The starting design was a 126-residue nanobody modelled against ribosome-binding factor A from Actinomycetota.

Target sequence: MSEPNQRMRRVNSIVRAILAREVEMLDDARLNLVSITGVDTAPNLRTATVYLSALDMSGIDEVVDTLNSNTHRFQAVLGREVRMKYTPVLTFEADPAVISAERIERLLRDLGEEE

Starting nanobody: DVQLVESGGGLVQAGGSLRLSCAASGFTYRIVNSYWGRQAPGKGREWVSGITNKGGSTAYASSVKGRFTISRDNAKNTLYLQMNNLKPEDTALYYCVKRTLIEDPDGTYAETYDYWGQGTQVTVSS

Folding the sequences together gives this model.
């Protein structure tokens, strides 16, 4: 039996490494807002979603838009370094788990007023 | 050991100014970005301003743009935040963060890692 989950994990790791280097090369101070929390490559290897967290989630949409406008740059590097029939199309999104945790943290702060 | 030490906080009247400093030491990996965040009591963390080390790009949260200026002195390994026209809503613990790029020697692996300072309190009275 082949191990497709290992292949997807390897692709995810390669995408993460490429993005860590290439985002810094954009030299855009707004990107200080975000960290990559994960990469999820579809089983067919044609798409991959890159999840982002930020110190302050209120500004993340602008950064997401900036990164999504640069996907061709990242995909060009990925295609050169990965010997695959297809290069995944990258999409950047705010990490839904971080959004949920931020809402829970806000609720806990409100309850903390009852010390 | 990596250390980030903020200073320059204090109590100031509305309309006043403060200059925060963040002295860095002990880094073995390349610092690629630096930023200031803040957290008011009982509130979430807010990004305030950032500066890249490579090209000198700066950015500001809309709530502070025009009033705050981020800068750095690479010779002193120190990050600054000049805060002018302070308002009561600027009251918070201010902390610096430095992002490093961690890479394998052969370049096959890379990821970012953030180091956080302890923070310095800024209190703006009305």
């Amino acid at each position: 039996m082949s191990e497709p989950n290992q292949r997807m994990r390897r692709v995810n790791s390669i995408v993460r490494a490429i993005l860590a280097r290439e985002v810094e090369m954009l030299d855009d101070a707004r990107l200080n807002l975000v960290s990559i929390t994960g990469v999820d490559t579809a089983p067919n290897l044609r798409t991959a979603t890159v999840y982002l967290s930020a110190l302050d989630m209120s500004g993340i949409d602008e950064v997401v838009d900036t990164l999504n406008s640069n996907t061709h740059r990242f995909q060009a590097v990925l295609g050169r370094e990965v010997r695959m029939k297809y290069t995944p199309v990258l999409t950047f999104e705010a990490d839904p788990a971080v959004i949920s945790a931020e809402r829970i943290e806000r609720l806990l702060r409100d309850l903390g007023e009852e010390e | 050991d990596v250390q980030l030490v903020e200073s320059g906080g204090g109590l100031v009247q509305a309309g006043g100014s403060l200059r925060l400093s963040c002295a860095a030491s002990g880094f073995t990996y390349r610092i690629v970005n630096s930023y200031w965040g803040r957290q008011a009591p009982g509130k979430g963390r807010e990004w305030v301003s950032g500066i890249t080390n490579k090209g000198g790009s700066t950015a500001y949260a809309s709530s502070v743009k025009g009033r705050f200026t981020i800068s750095r002195d690479n010779a002193k390994n120190t990050l600054y935040l000049q805060m002018n026209n302070l308002k009561p809503e600027d009251t918070a613990l201010y902390y610096c963060v430095k992002r490093t790029l961690i890479e394998d020697p052969d370049g096959t692996y890379a990821e970012t890692y953030d180091y956080w300072g302890q923070g310095t309190q800024v209190t703006v009275s009305s």

Residues are numbered sequentially along each chain, without an antibody numbering scheme. Every structure and every effect on binding described here was computed, and none was measured.

The nanobody engaged the target with all three CDR loops. CDR1 lay against target E24 and N32, CDR2 covered target D27 to R30, and CDR3 reached both the helix carrying target A20 and R21 and the strand at target S35. Framework residues R45, W47, Y95 and W116 gathered around target L55. Each candidate was made from, and compared with, the best design up to that point, called the parent.

## Candidate 1: V32N+N33S+T52H+E111F

In the parent, binder V32 rested on target E24, N33 and T52 hydrogen-bonded to target N32 and D27 respectively, and E111 grazed target R16 and A20. Within the binder, these changes decreased its predicted affinity for the target. The nanobody adopted a different pose, with its N32 bonded to target S35 and H52 to the backbone of target N32. The larger histidine may not have fitted beside target D27, though no mutation was tested alone.

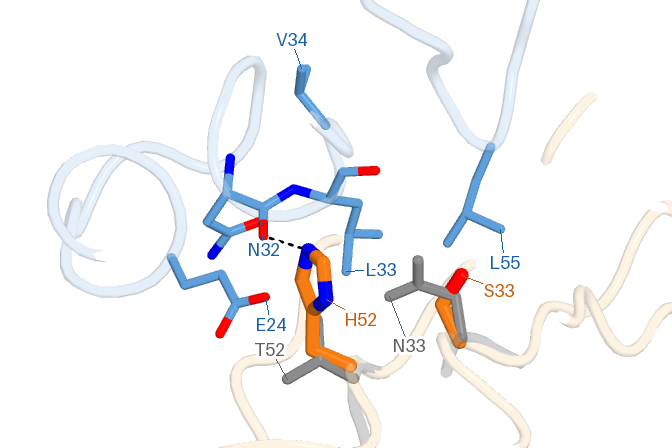
T52H and N33S near target N32, L33 and L55, with the old binder laid onto the new pose (old side chains gray, new ones orange, target residues blue). In every panel, a dashed line is a polar contact in that particular model; the discussion ignores those that don't recur across predictions.

## Candidate 2: V32I+K54R+T112Y

Binder V32 touched target E24, K54 brushed target M25 and D27, and T112 had no lasting contact. With these mutations, the binder was expected to bind about as before, and the starting design remained the parent. R54 formed a salt bridge with target E24 and Y112 reached target S35 and I36, but G55 lost its backbone bond to target D27. Gains and losses may have cancelled.

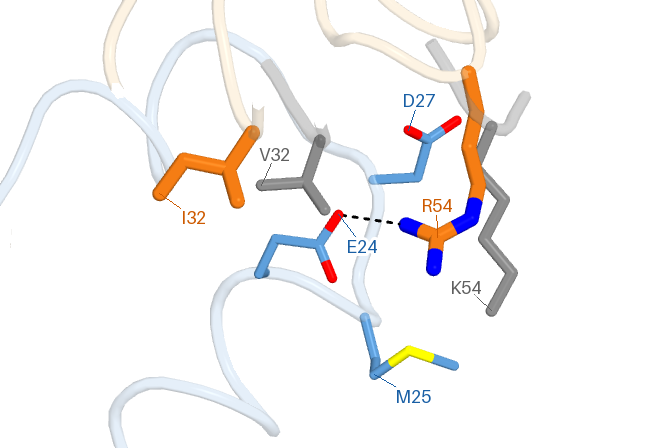
K54R and V32I beside target E24, M25 and D27.

## Candidate 3: V32I+K54R+G55S+T112Y

The same three mutations were joined by one at G55, which bonded to target D27 only through its backbone. The computed binding call was a gain, and this candidate became the parent. S55 held target D27 through both backbone and side chain, R54 lay against target M25 and D27, and Y112 against target A20 and S35. Only G55S distinguished candidates 2 and 3, so serine made the difference in this background, probably because its hydroxyl suited the aspartate's carboxylate.

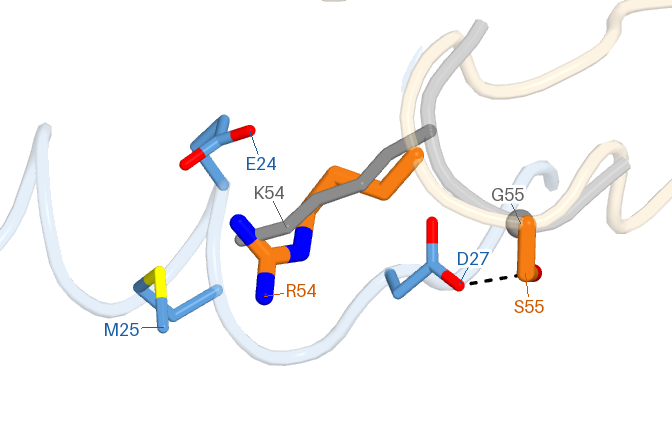
K54R and G55S beside target E24, M25 and D27.

## Candidate 4: Y35L+Y109M+A110D

Binder Y35 leaned on target L55, the Y109 backbone bonded to target R21, and A110 sat against target A17 and R21. The changes lowered the binder's predicted affinity. L35 touched target N32, L33 and L55, but M109 exchanged the backbone bond for contact with target A17, and D110 found no partner. A charged aspartate plausibly suited the nonpolar surface at target A17 poorly.

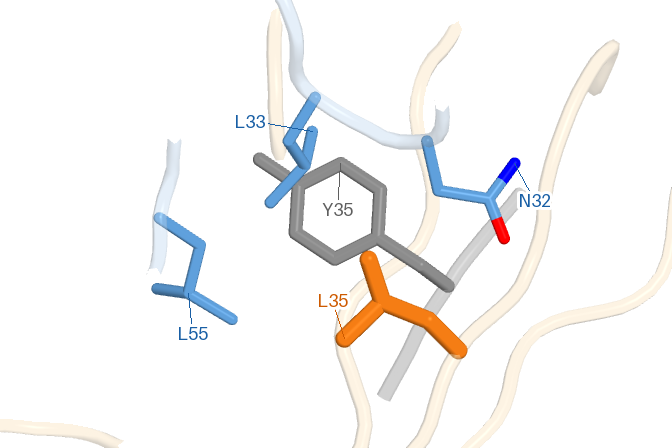
Y35L among target N32, L33 and L55.

## Candidate 5: I32R+A110F+Y112V

Binder I32 contacted target E24, A110 met target A17 and R21, and Y112 spanned target A20 and S35. With these mutations, the binder was predicted to bind less avidly. F110 spread along the target helix, but R32 made only glancing contact, V112 touched target E24 instead, and binder R30 lost its salt bridge to that glutamate. Valine was probably too short to link helix and strand as tyrosine had.

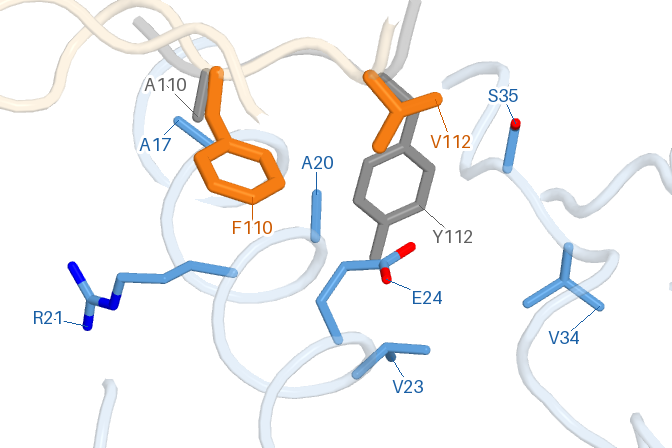
A110F and Y112V near target A17, A20, R21 and E24.

## Candidate 6: I32V+S55G+T108S

Binder I32 rested on target E24, S55 bonded to target D27, and T108 skimmed the helix around target S13 and I14. The predicted result was a large loss, with no reliable placement of the binder. Removing the S55 hydroxyl probably contributed. However, the starting design had docked with both V32 and G55, so the contacts did not explain the size of the drop.

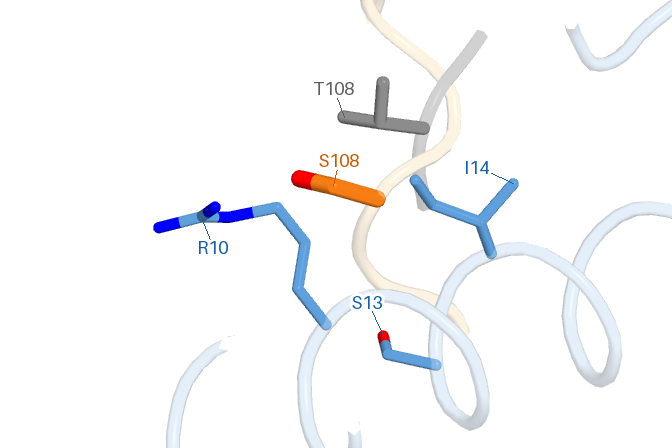
T108S near target R10, S13 and I14.

## Candidate 7: I32P+G50E+E103D+Y112W

Binder I32 met target E24, G50 grazed target A29 and N32, E103 formed a salt bridge with target R21, and Y112 lay on target A20 and S35. These changes sharply decreased predicted affinity, leaving the complex too uncertain to assign contacts. Proline could have distorted CDR1, glutamate and tryptophan could have crowded their sites, or the shorter aspartate could have missed the arginine.

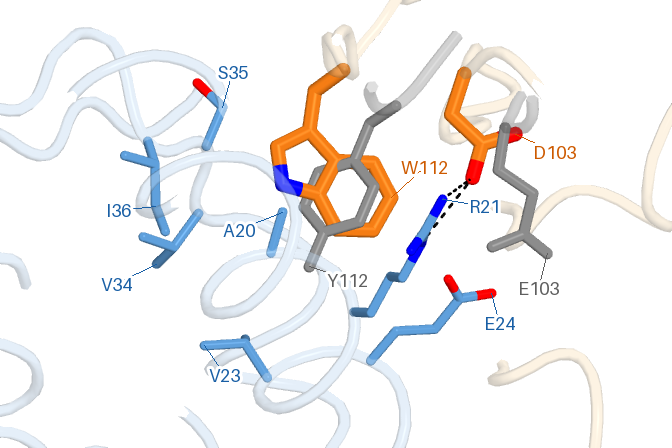
Y112W and E103D near target A20, R21 and S35.

## Candidate 8: S55N+E103W+Y112M

Binder S55 bonded to target D27, E103 paired with target R21, and Y112 bonded to the backbone of target A20. With all three replaced, the binder was expected to bind far less avidly. No trustworthy pose emerged. Tryptophan cannot form a salt bridge and methionine lacks tyrosine's hydroxyl, so several polar anchors may have gone at once.

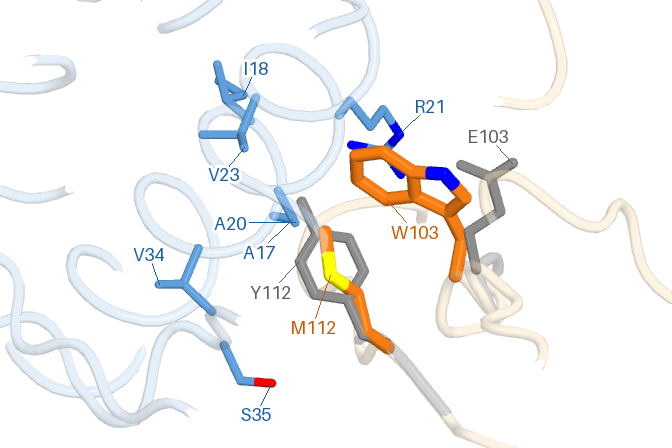
Y112M and E103W, laid onto the parent's pose, near target A20, R21 and S35.

## Candidate 9: R99L+G107D+Y109D

Binder R99 hydrogen-bonded to target S35 and the backbone of target N32 and V34, while the G107 and Y109 backbones held target R21. The computed call was a large loss, and the binder's position was unresolved. Leucine could not supply arginine's side-chain hydrogen bonds, and the aspartates may have reshaped an already acidic CDR3.

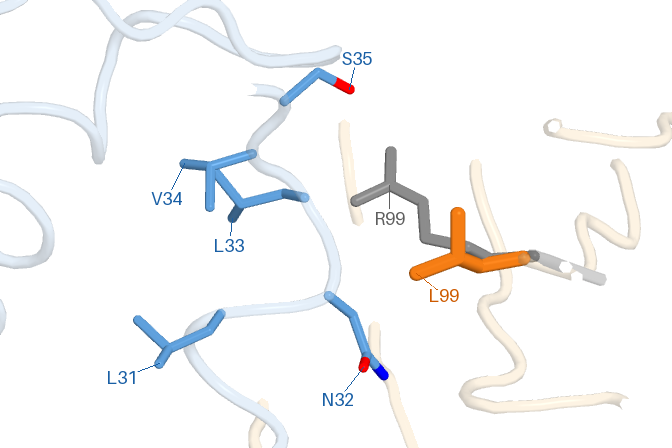
R99L, laid onto the parent's pose, beside target L31 to S35.

## Candidate 10: A110G+E111G

Binder A110 nestled against target A17 and R21, whereas E111 scarcely reached target R16. The two glycines greatly reduced modelled affinity. G110 only brushed target R16, G111 had no stable contact, and both E103 and G107 let go of target R21. Glycine removes packing surface and frees the backbone, so the loop probably became too loose to position its neighboring contacts.

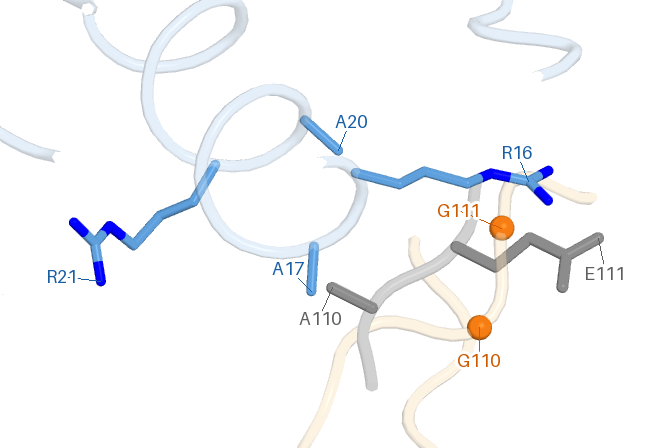
A110G and E111G near target R16, A17, A20 and R21.

## Candidate 11: N33F+Y109G+Y112K

Binder N33 bonded to target N32, the Y109 backbone to target R21, and Y112 to the backbone of target A20. With these mutations, the binder was predicted to bind much less avidly. F33 nevertheless covered target A29, N32 and L33, and K112 gained a salt bridge to target E24. These apparently could not offset the lost backbone bonds, from binder position 109 to target R21 and from binder S34 to target N32.

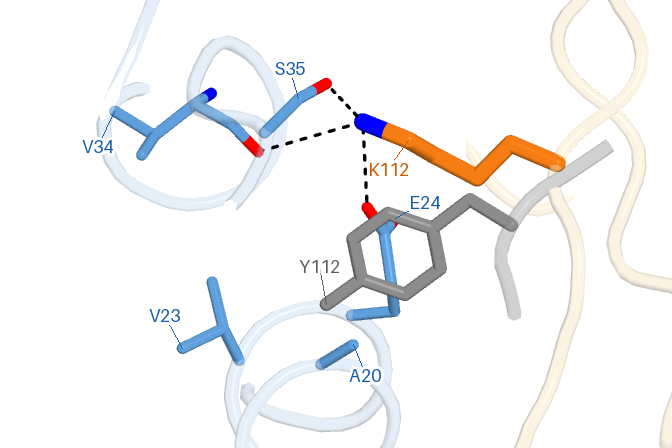
Y112K among target A20, E24, V34 and S35.

## Candidate 12: R54N+A110L

Binder R54 lay along target M25 and D27, and A110 against target A17 and R21. The predicted binding call was a loss. The shorter N54 hardly reached the target. L110 touched target A17 and A20 and made a backbone bond to target R16, but Y109 released target R21. Either reduced CDR2 packing or a CDR3 shifted by leucine's bulk could have been responsible.

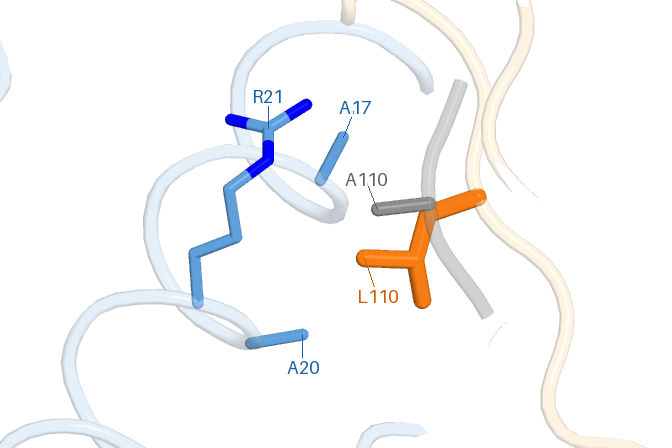
A110L beside target A17, A20 and R21.

## Candidate 13: D104W+Y112V

Binder D104 lightly touched target R21, and Y112 bridged target A20 and S35. The pair of changes decreased computed affinity. W104 made no persistent contact, V112 only grazed target A20 and E24, and binder R30 lost its salt bridge to target E24. The resemblance to candidate 5 pointed to the missing tyrosine, although neither candidate isolated it.

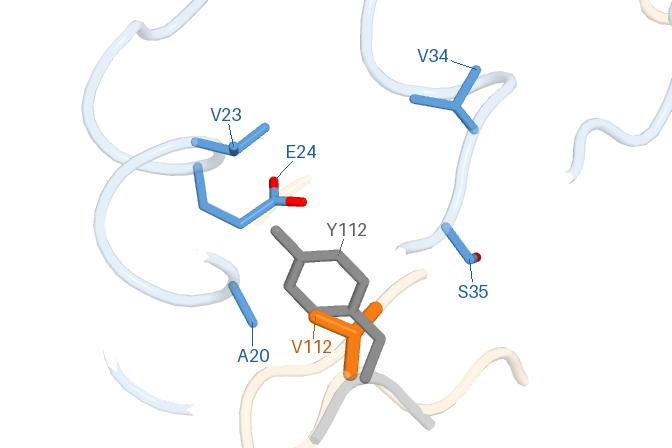
Y112V near target A20, E24 and S35.

## Candidate 14: S34Y+S57V+Y112D

The backbone of binder S34 bonded to target N32, S57 skirted target D27 to A29, and Y112 covered target A20 and S35. With these mutations, the binder was expected to bind far more weakly, and it could not be docked with confidence. Aspartate may have been repelled by target E24, or the bulky Y34 may have disturbed CDR1.

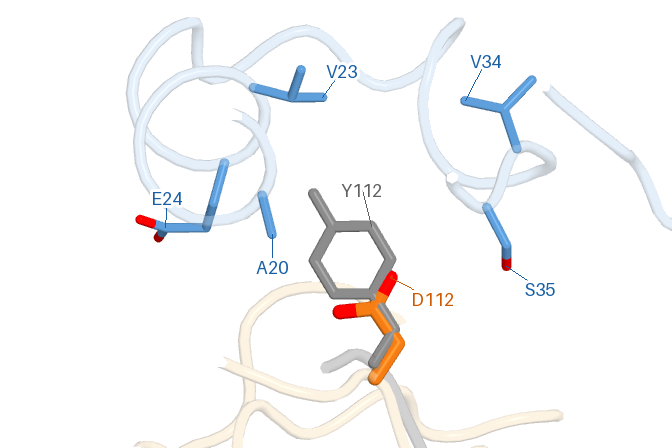
Y112D, laid onto the parent's pose, near target A20, E24 and S35.

## Candidate 15: Y35T+T52Y+T108Q+Y112Q

Binder Y35 touched target L55, T52 bonded to target D27, T108 skimmed the target helix, and Y112 met target A20 and S35. The modelled call was a loss. New hydrogen bonds formed from T35 to target N32, Y52 to the backbone of target D28 and N32, and Q112 to target E24. Target D27, however, lost its bond from position 52 and its contact with R54, which may have mattered more.

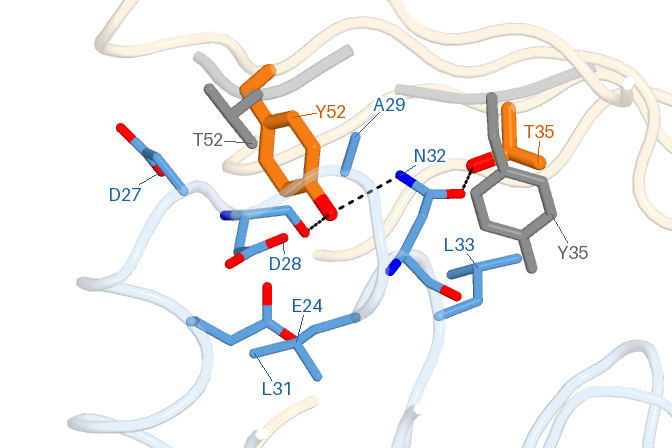
T52Y and Y35T near target D27, D28, N32 and L33.

## Candidate 16: N33V+T108E+A110V

Binder N33 hydrogen-bonded to target N32, T108 lay loosely near target S13 and I14, and A110 rested on target A17 and R21. These changes increased predicted affinity, and the candidate replaced candidate 3 as the parent. V33 packed against target N32 and L33. E108 formed a salt bridge with target R10, touched target I14 and bonded through its backbone to target S13, while V110 kept target A17 and added a backbone bond to target R16. Charge pairing and compact nonpolar packing were both plausible causes, but could not be separated.

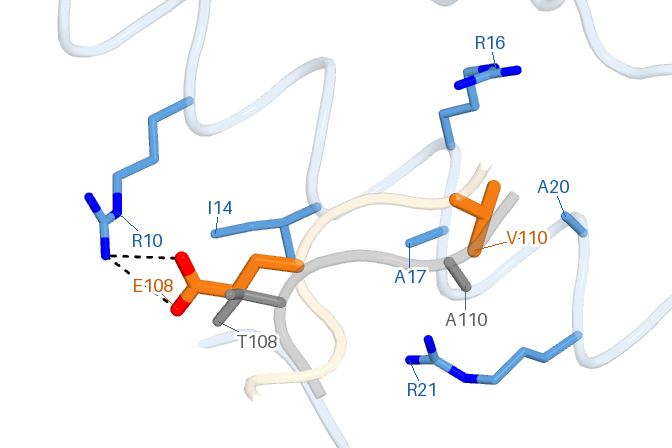
T108E and A110V near target R10, I14, R16 and A17.

## Candidate 17: V33L+R54K+E108M+V110G

In the new parent, binder V33 touched target N32 and L33, R54 and E108 formed salt bridges with target E24 and R10 respectively, and V110 sat on target A17. With these mutations, the binder was predicted to bind far less avidly, and no dependable pose remained. Methionine offered target R10 no opposite charge, and glycine may have loosened CDR3, as suspected in candidate 10.

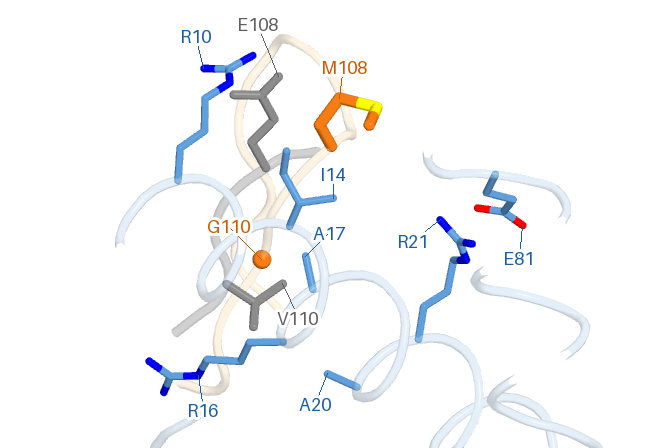
E108M and V110G near target R10, I14, R16 and A17.

## Candidate 18: R99K+T100V

Binder R99 bonded to target S35 and the backbone of target N32 and L33, while T100 had no consistent contact. The computed binding call was a gain, and both mutations were kept. K99 still touched target L33 and bonded to target S35 but lacked the backbone bonds, and V100 stayed off the target. Elsewhere, A59 regained target A29 and L101 regained target A20. Contacts at the mutated positions did not explain the gain, which may have reflected a subtle settling of the loops.

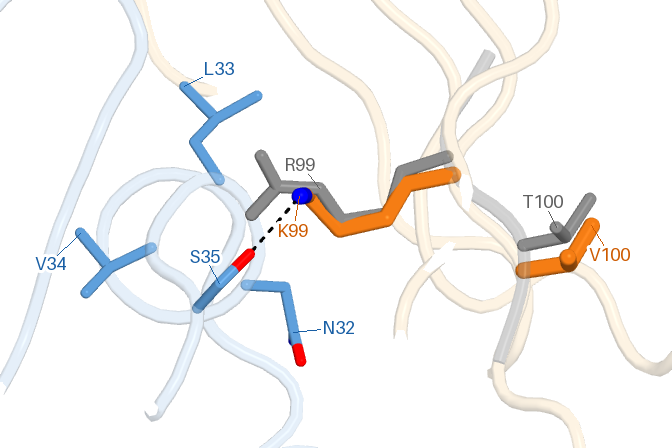
R99K and T100V near target N32 to S35.

## The resulting design

Candidate 18 was the best design overall, with a confidently modelled interface and predicted binding far better than at the start. It carried V32I+N33V+K54R+G55S+R99K+T100V+T108E+A110V+T112Y.

Final nanobody: DVQLVESGGGLVQAGGSLRLSCAASGFTYRIIVSYWGRQAPGKGREWVSGITNRSGSTAYASSVKGRFTISRDNAKNTLYLQMNNLKPEDTALYYCVKKVLIEDPDGEYVEYYDYWGQGTQVTVSS

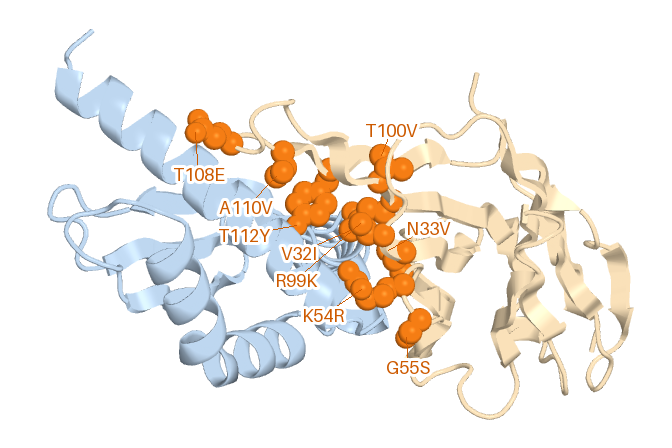
The whole final complex, with the target pale blue, the binder pale orange and side chains that differ from the start as orange spheres.

The predictions favored a binder that met the target's basic helix with acidic side chains, E108 for target R10 and E103 for target R21, and placed a compact nonpolar residue at position 110 against target A17. Target D27 was best served by the small hydroxyl groups of T52 and S55, the latter having the most direct support, with R54 packed alongside. Binder R30 and I32 covered target E24, while V33, Y35 and W47 offered nonpolar surface to target L33 and the framework held target L55. K99 supplied a hydrogen bond to target S35, and the Y112 ring linked target A20 to that strand.

Because mutations came in groups, the warnings are less certain. The predictions disfavored designs that replaced Y112 or E103, put large rings at position 52, placed glycine at positions 109 to 111, or gave position 110 a bulky or charged side chain. They generally favored adding contacts while keeping the existing hold on target R21 and D27.